# Side chains at the interface of a minibinder and an ABC transporter related protein

The target is an ABC transporter related protein.

Target sequence: MACLVTRDLVIGYGDIVVVEGISVQVEKGQLAAVVGPNGSGKSTLLKGIMGLARRFSGHIYYQNQDITHFPPHTITRLGIGYVPQVNNVYGPLTVRENLLLGAYFRRDKAGIEKDLSEIFNIFPELARRRDARAETLSGGERQLLAIGRALMGRPQVLLLDEPLAFLAPKTALLILEKLKEIKEKGLGILLVEQNTFLALEDADYGYVLNQGRCVMEGKGKELLSDPSLRERFLGLPKEVGEIDKEKRNRK

Starting minibinder: YNMDGLNKKERKKEMKKLFKSWKVQFKLIYKYLVDLGISEKEAEKIAIEFFKGFFHVKDEKLLERLAE

Here is the predicted structure of the unmutated complex.
């Protein structure tokens, strides 16, 4: 059932290793979150999957096909969508033109128009701005546009690099709501985020990275309840969490 | 170039193959933009930005060769 699998993947730049043997998987209809501090290797993992960083060893499988050494444009055409953190929209193009660019390799004109209409149904925020140039959009609107453009390629798996970064909390929650809707339509989602709580709360499965290694993994809600995670990465005292659990259990 | 784990001869061969494929992709993106009504000058700029941003092509000589 897993759409995308990495196995002992070692990734970096030049001769410098950043990710030191990571194994993650994403299933259809699953949101998997990768969390951890800046510098832990989160973005490098996504770039390694997309062929945008050096893969020293390990393997990447997509729908049972070994894609470890495929070039980025081939990976995109196979059905892996990628939303980078920055420079993810084309300012001089309108919202509509940005969306259509995501389908540049498609030849099914009627299907492209149908998908464009569906994107505007999912993102009414973009529909209201369809003729506006992307450079006039807010940060939240730009992230919605980048996601919409990736969806125009009809991906089976969507990789997102910190889409919530630098956004107001309400806007970040809106984006998470849209990702959940997309997941429920059958897409696999691999979400990289620094904000551990926001990412894991909606995640079906999570991976915690530190210094290029996966140090914890599990179901999202189980990870959020883990005293080790709460103490080390959420800033909550272990003893306070234990006290709260005892109070709840007694009632 | 992301030609990890290859010796020098293998890297050269794979780089030629990649460039040929990227040239095709560049022309496709460029033509698509022109067909949308974008001026040729702007379409070239946006296609270059696409290669910089989405494919992380940082080699300026390679970008110039892709654009002709």
């Amino acid at each position: 059932m897993a759409c995308l699998v990495t196995r002992d993947l070692v990734i970096g730049y030049g001769d410098i290793v950043v990710v030191e043997g990571i194994s993650v998987q994403v299933e259809k209809g699953q949101l998997a979150a990768v969390v951890g501090p800046n510098g832990s290797g989160k973005s490098t993992l996504l770039k390694g999957i997309m062929g945008l960083a050096r893969r020293f060893s390990g393997h990447i499988y997509y729908q049972n096909q070994d894609i470890t050494h495929f070039p980025p444009h081939t990976i995109t055409r196979l059905g892996i969508g990628y939303v980078p953190q920055v420079n993810n929209v084309y300012g001089p193009l309108t919202v509509r033109e940005n969306l259509l660019l995501g389908a540049y390799f498609r030849r099914d004109k009627a299907g492209i128009e149908k998908d464009l209409s569906e994107i505007f149904n999912i993102f009414p925020e973009l529909a209201r701005r369809r003729d506006a140039r992307a450079e006039t959009l807010s940060g939240g609107e730009r992230q919605l546009l980048a996601i919409g453009r990736a969806l125009m390629g009809r991906p089976q798996v969507l990789l997102l690099d910190e889409p919530l970064a630098f956004l107001a909390p309400k806007t970040a929650l809106l984006i998470l709501e849209k990702l959940k809707e997309i997941k429920e339509k059958g897409l696999g989602i691999l979400l990289v985020e620094q904000n551990t709580f926001l990412a894991l709360e909606d995640a079906d499965y999570g991976y915690v990275l530190n210094q290029g290694r996966c140090v914890m993994e599990g179901k999202g809600k189980e990870l959020l309840s883990d005293p080790s995670l709460r103490e080390r990465f959420l800033g909550l005292p272990k003893e306070v969490g234990e006290i709260d659990k005892e109070k709840r259990n007694r009632k | 170039y992301n030609m990890d784990g290859l010796n020098k001869k293998e890297r050269k061969k794979e780089m030629k193959k990649l460039f040929k494929s990227w040239k095709v992709q560049f022309k496709l993106i460029y033509k698509y933009l022109v067909d949308l009504g974008i001026s040729e000058k702007e379409a070239e700029k946006i296609a270059i930005e696409f290669f910089k941003g989405f494919f992380h092509v940082k080699d300026e000589k390679l970008l110039e060769r892709l654009a002709e």

All structures and binding outcomes here are computed predictions, and none has been checked by experiment.

## The two helices against target P84, Y104 and R77

Round 1 takes the starting design as the reference and makes F54W in binder helix 2, where the phenylalanine rests against target P84. Binding-wise, the F54W variant is predicted to be impaired. It cannot be placed on the target with confidence, so there are no new contacts to inspect. The larger indole may simply not fit.

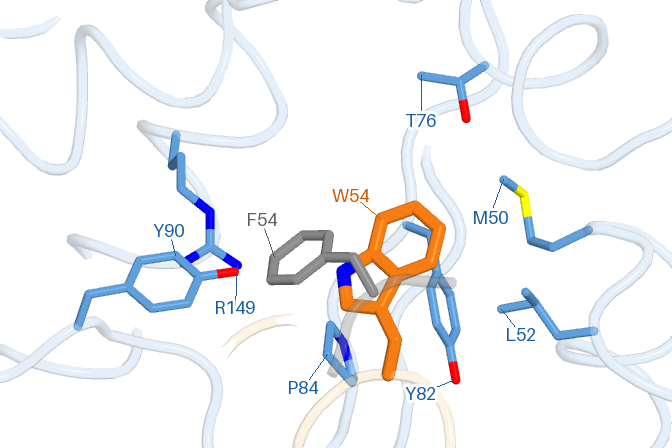
Binder F54W with target residues including Y82, P84 and R149, showing the old side chain in gray, the new one in orange and the target's residues in blue. Each close-up shows one of several predicted models, with close polar atoms joined by dashes; some don't hold up in repeat predictions, and the text doesn't count them.

Round 2 moves to helix 1, where binder I29 lies against target Y104. Consider I29Q, which worsens predicted binding and is dropped. No reliable pose emerges, but a plausible reading is that a polar amide is a poor replacement for hydrocarbon beside the tyrosine ring.

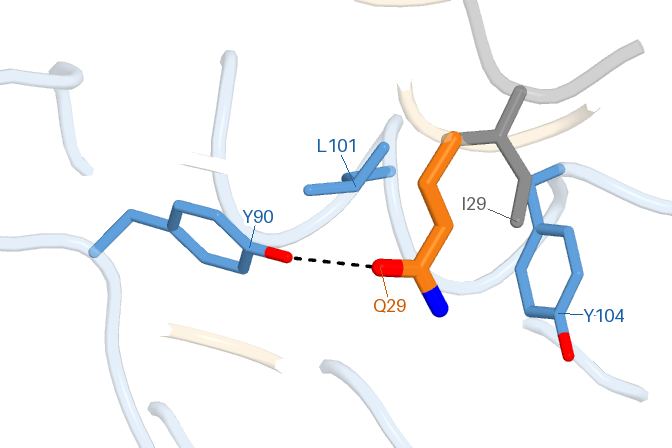
Binder I29Q with target Y90, L101 and Y104.

Round 3, L28R/L36A, replaces two helix 1 leucines that touch target Y104 and L100, respectively. The pair is predicted to disfavor binding, so the reference stays. The bound arrangement is uncertain, and the cost could come from the added positive charge, the lost nonpolar bulk or both.

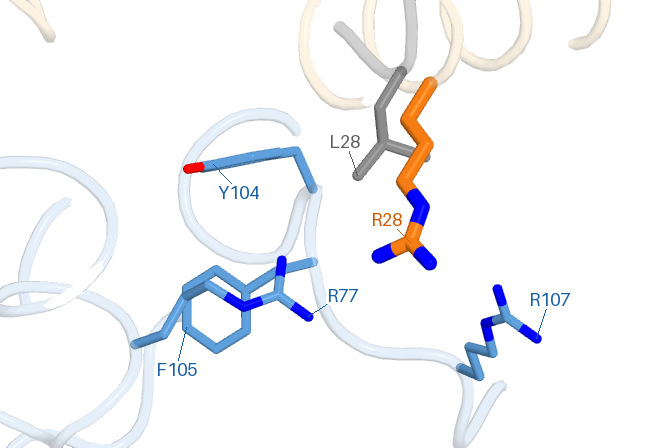
Binder L28R with target R77, Y104, F105 and R107.

Round 4 makes Q25E in helix 1, where the glutamine leans on target H73 and hydrogen bonds to R77 and Y104. Predicted binding is greatly improved, and this variant becomes the reference. E25 keeps the H73 contact and the Y104 hydrogen bond, adds packing against Y104 and forms a salt bridge with R77. Binder Y1 also settles against target F70 and P71. Glutamate has nearly the shape of glutamine, so pairing a negative charge with the arginine is the likely source of the gain.

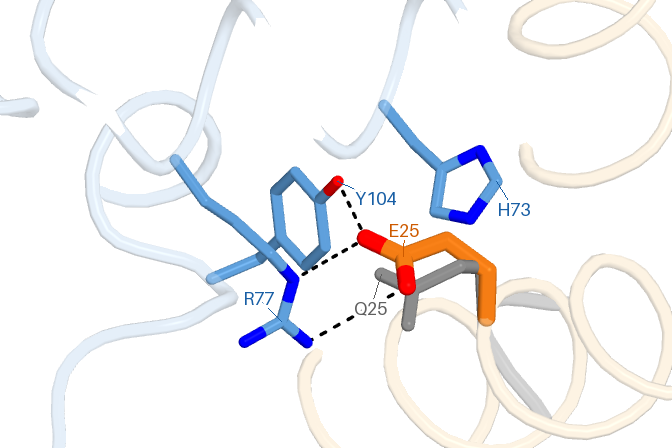
Binder Q25E with target H73, R77 and Y104.

## The N-terminus and the turn between the helices

Round 5 concerns binder Y1, now lying on target F70 and P71. Consider Y1V, which tends to leave modelled binding alone. The valine gives up that packing and makes a backbone-to-backbone hydrogen bond with target H69. The aromatic ring seems dispensable, though the reference keeps it.

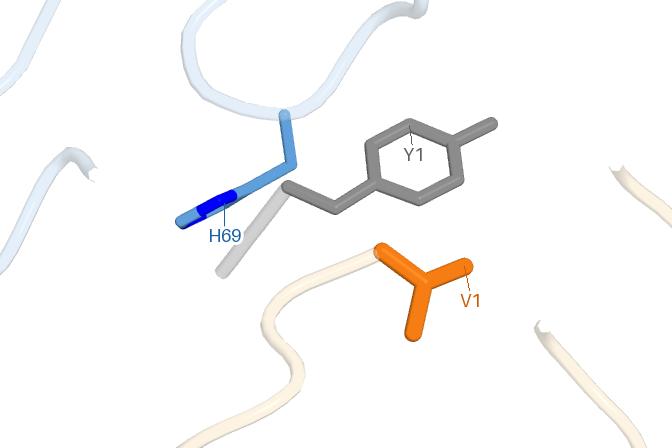
Binder Y1V near target H69, with the old binder superimposed on the new pose.

Round 6 is I38A/E42D. Binder I38, in the loop between the helices, contacts target L93 and E97, while E42 in helix 2 just grazes target P92. Together the substitutions strongly disfavor predicted binding and are discarded. Neither shortened side chain holds a lasting contact with the target. Losing the isoleucine's packing looks like the larger cost, but neither change is tested alone.

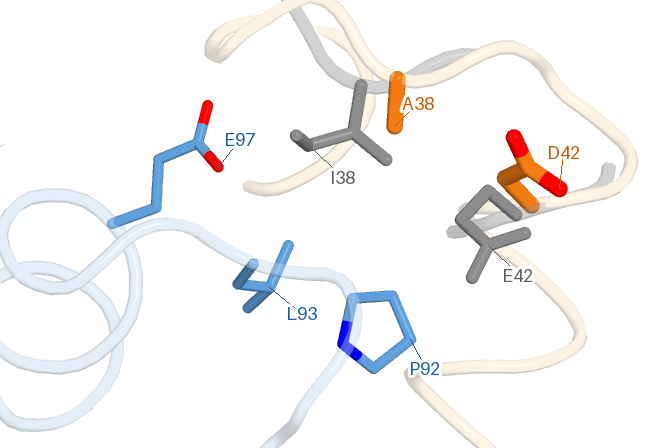
Binder I38A/E42D with target P92, L93 and E97.

## The helix faces near target Y90 and L101

Round 7 makes G53T in helix 2, where the glycine has no consistent contact with the target. Binding-wise, the variant is predicted to be improved, and T53 is carried forward. The threonine only brushes target N87 and Y90. Next door, binder F54 shifts from target Y82 onto P84 and Y90, and binder N2 picks up target R54. The benefit may come from this reseating, or from replacing a flexible glycine within a helix.

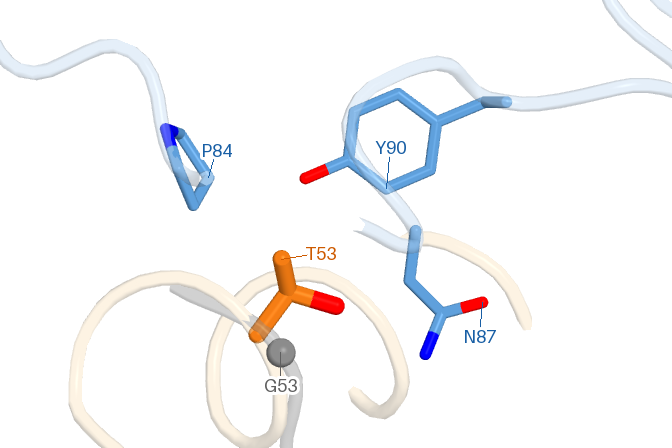
Binder G53T with target P84, N87 and Y90.

Round 8 returns to binder I29 and its contact with target Y104. Consider I29T, which sharply worsens computed binding and is not kept. The threonine scarcely reaches target L101 and Y104, and binder E25 loses its own packing on Y104. Taken with I29Q, this suggests that the position needs a nonpolar side chain large enough to meet the ring.

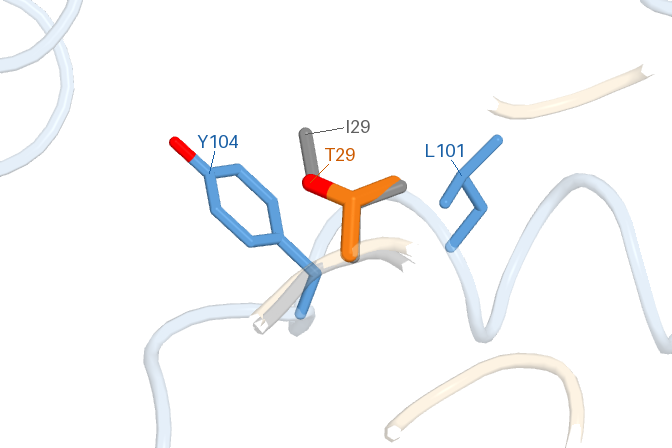
Binder I29T with target L101 and Y104.

## The N-terminal loop beside target R54

Round 9 makes D4L, replacing a loop aspartate that lies against target R54 and forms a salt bridge with it. The substitution has a neutral influence on predicted binding, and the reference is unchanged. L4 contacts target F56 instead, while binder H56 gains a hydrogen bond to the backbone of target L52. Either the salt bridge is worth little or the new contacts make up for it.

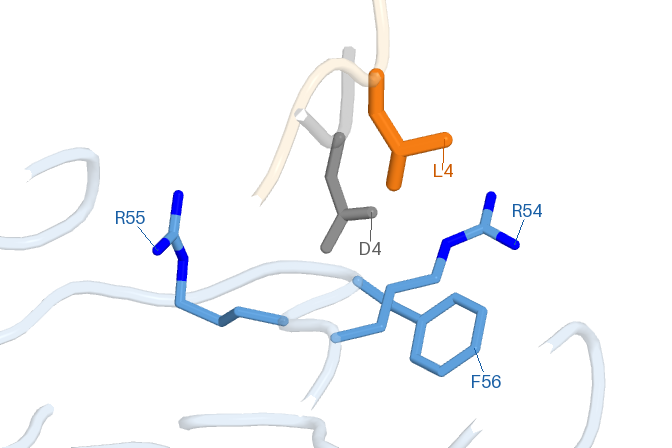
Binder D4L with target R54, R55 and F56.

Round 10 tries D4E on the same aspartate, still paired with target R54. Modelled binding is essentially unchanged, so D4 stays. The glutamate preserves both the packing and the salt bridge. With aspartate, glutamate and leucine faring alike, this loop position appears tolerant of both length and charge.

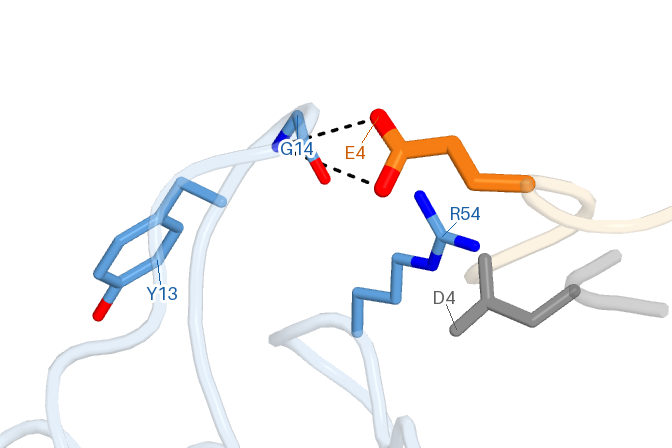
Binder D4E with target Y13, G14 and R54, the old binder superimposed on the new pose.

## Helix 1 along target H73 and R77

Round 11 makes E25Q, at the glutamate that contacts target H73 and Y104 and forms the salt bridge with R77. This reversal is predicted to disfavor binding, and E25 is retained. Glutamine still hydrogen bonds to R77 and Y104, but the ion pair and the packing on Y104 are gone. The comparison now agrees in both directions, which supports the idea that the charge adds something a neutral hydrogen bond cannot.

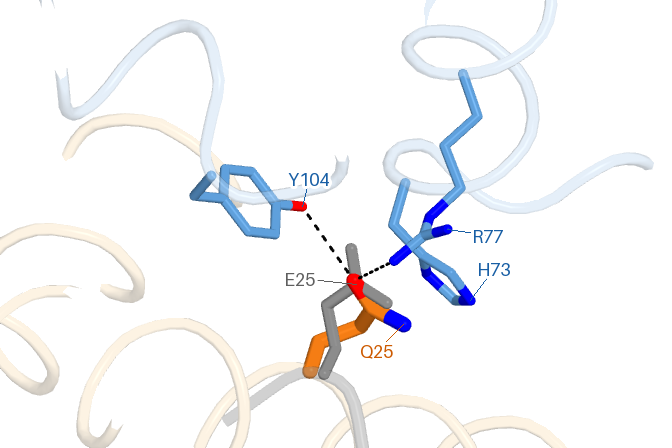
Binder E25Q with target H73, R77 and Y104.

Round 12 moves one helical turn to binder S21, which hydrogen bonds to target H73. Consider S21E, which improves predicted binding and joins the reference. The glutamate keeps the hydrogen bond and also lies against the histidine, so its extra reach probably provides packing that serine cannot. Glutamate is also the better helix former, which may contribute.

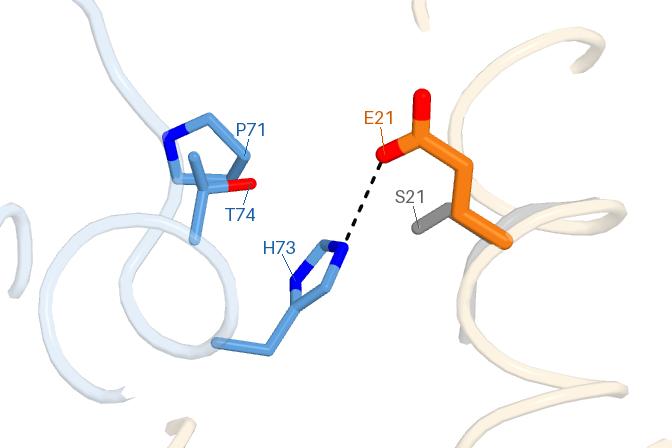
Binder S21E with target P71, H73 and T74.

## The surface around target L101 and Y104

Round 13 makes F50A in helix 2, where the ring spans target Y90, L101 and Y104. The substitution heavily disfavors computed binding, so F50 stays. Alanine reaches only Y90, probably leaving a gap in the nonpolar center of the interface.

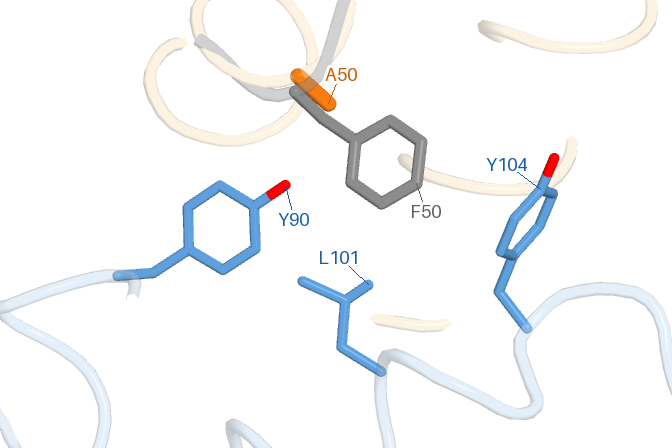
Binder F50A with target Y90, L101 and Y104.

Round 14 makes L28E, at a helix 1 leucine resting on target Y104. Binding-wise, the variant is predicted to be about the same, and L28 is kept. The glutamate trades the tyrosine contact for salt bridges with target R77 and R107, apparently an even exchange. Those arginines could also repel the arginine tried here in round 3, although L36A clouds that comparison.

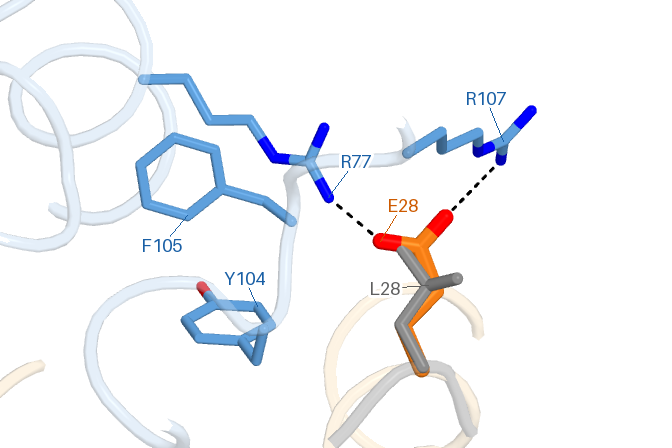
Binder L28E with target R77, Y104, F105 and R107.

Round 15 is G5Y/F50M. Binder G5, in the N-terminal loop, has no stable target contact, while F50 touches target Y90, L101 and Y104. The pair tends to leave predicted binding alone and is not adopted. Methionine reaches all the ring's partners, and Y5 meets target H69, though binder W22 loses its hold on target H73. Set beside F50A, this suggests that nonpolar reach matters more than aromaticity at position 50, with the caveat that Y5 could be masking a cost.

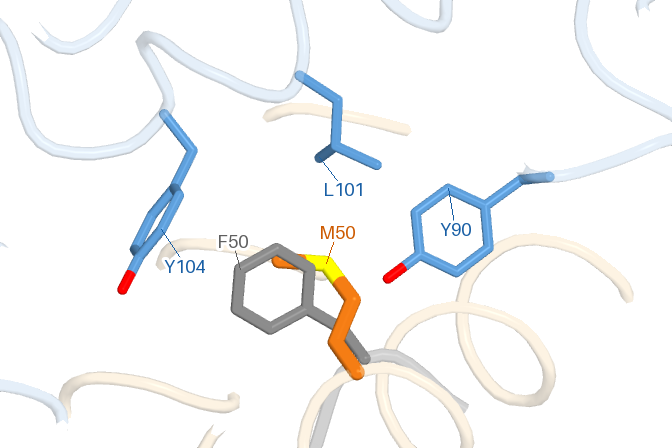
Binder F50M with target Y90, L101 and Y104.

Round 16 is Y32L/H56G. Binder Y32 in helix 1 contacts target L100, L101 and Y104 and hydrogen bonds to the L100 backbone. Binder H56, in the loop after helix 2, touches target K47 and L52. The pair is predicted to favor binding and becomes the reference. L32 retains L101 and Y104, while G56 only skims L52. Binder L33 moves from target L101 to L93, binder L36 gains target E97, and binder T53 gains target P84. Smaller side chains may let the helices settle better, but the contacts give no clear explanation and neither substitution can be credited alone.

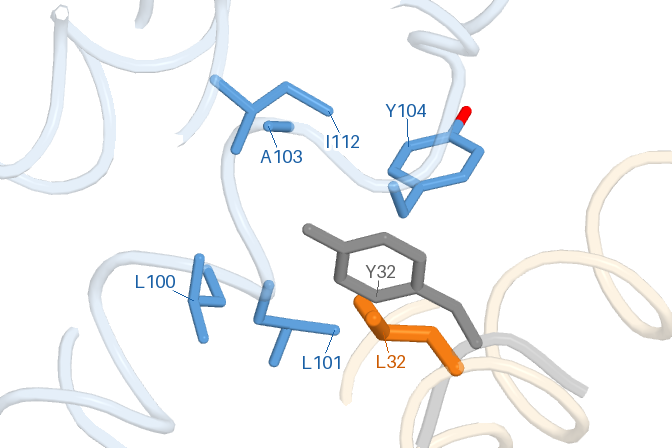
Binder Y32L with target L100, L101, A103, Y104 and I112.

## The interface as a whole

The best design carries S21E/Q25E/Y32L/G53T/H56G. It has a confidently modelled interface and is predicted to bind far better than the start.

Final sequence: YNMDGLNKKERKKEMKKLFKEWKVEFKLIYKLLVDLGISEKEAEKIAIEFFKTFFGVKDEKLLERLAE

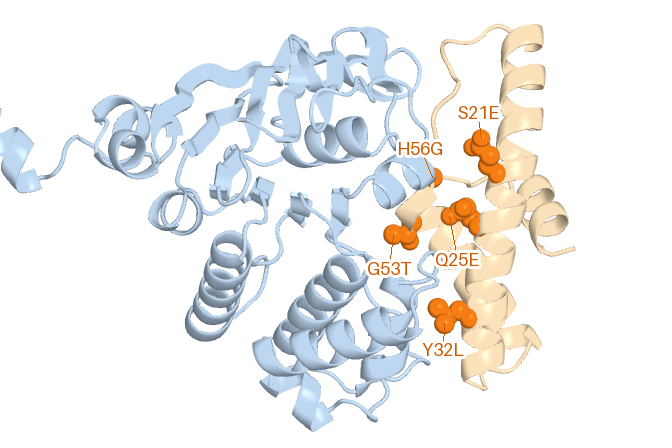
The final complex, with the target in pale blue, the binder in pale orange and the side chains that differ from the start as orange spheres.

The predictions favor a well-filled nonpolar surface over target Y90, L93, L101 and Y104. Binder position 29 does best with isoleucine among the residues tried, and position 50 needs a large hydrophobic side chain, either phenylalanine or possibly methionine. I38 is worth preserving against target L93, and L32 with G56 is favored, though both conclusions rest on paired substitutions. Near target P84, binder position 53 prefers threonine to glycine, and position 54 prefers phenylalanine to tryptophan.

Along target H73 and R77, the predictions favor glutamates: binder E25 to pair with the arginine, and E21 to hydrogen bond to the histidine and lie against it. Extra salt bridges do not automatically help, since leucine and glutamate fare alike at binder position 28. Positions 1 and 4 also tolerate the alternatives tried.

The changes to avoid for predicted binding are a polar residue at binder position 29, a tiny one at 50, tryptophan at 54, loss of the charge at 25, and the combinations I38A/E42D and L28R/L36A.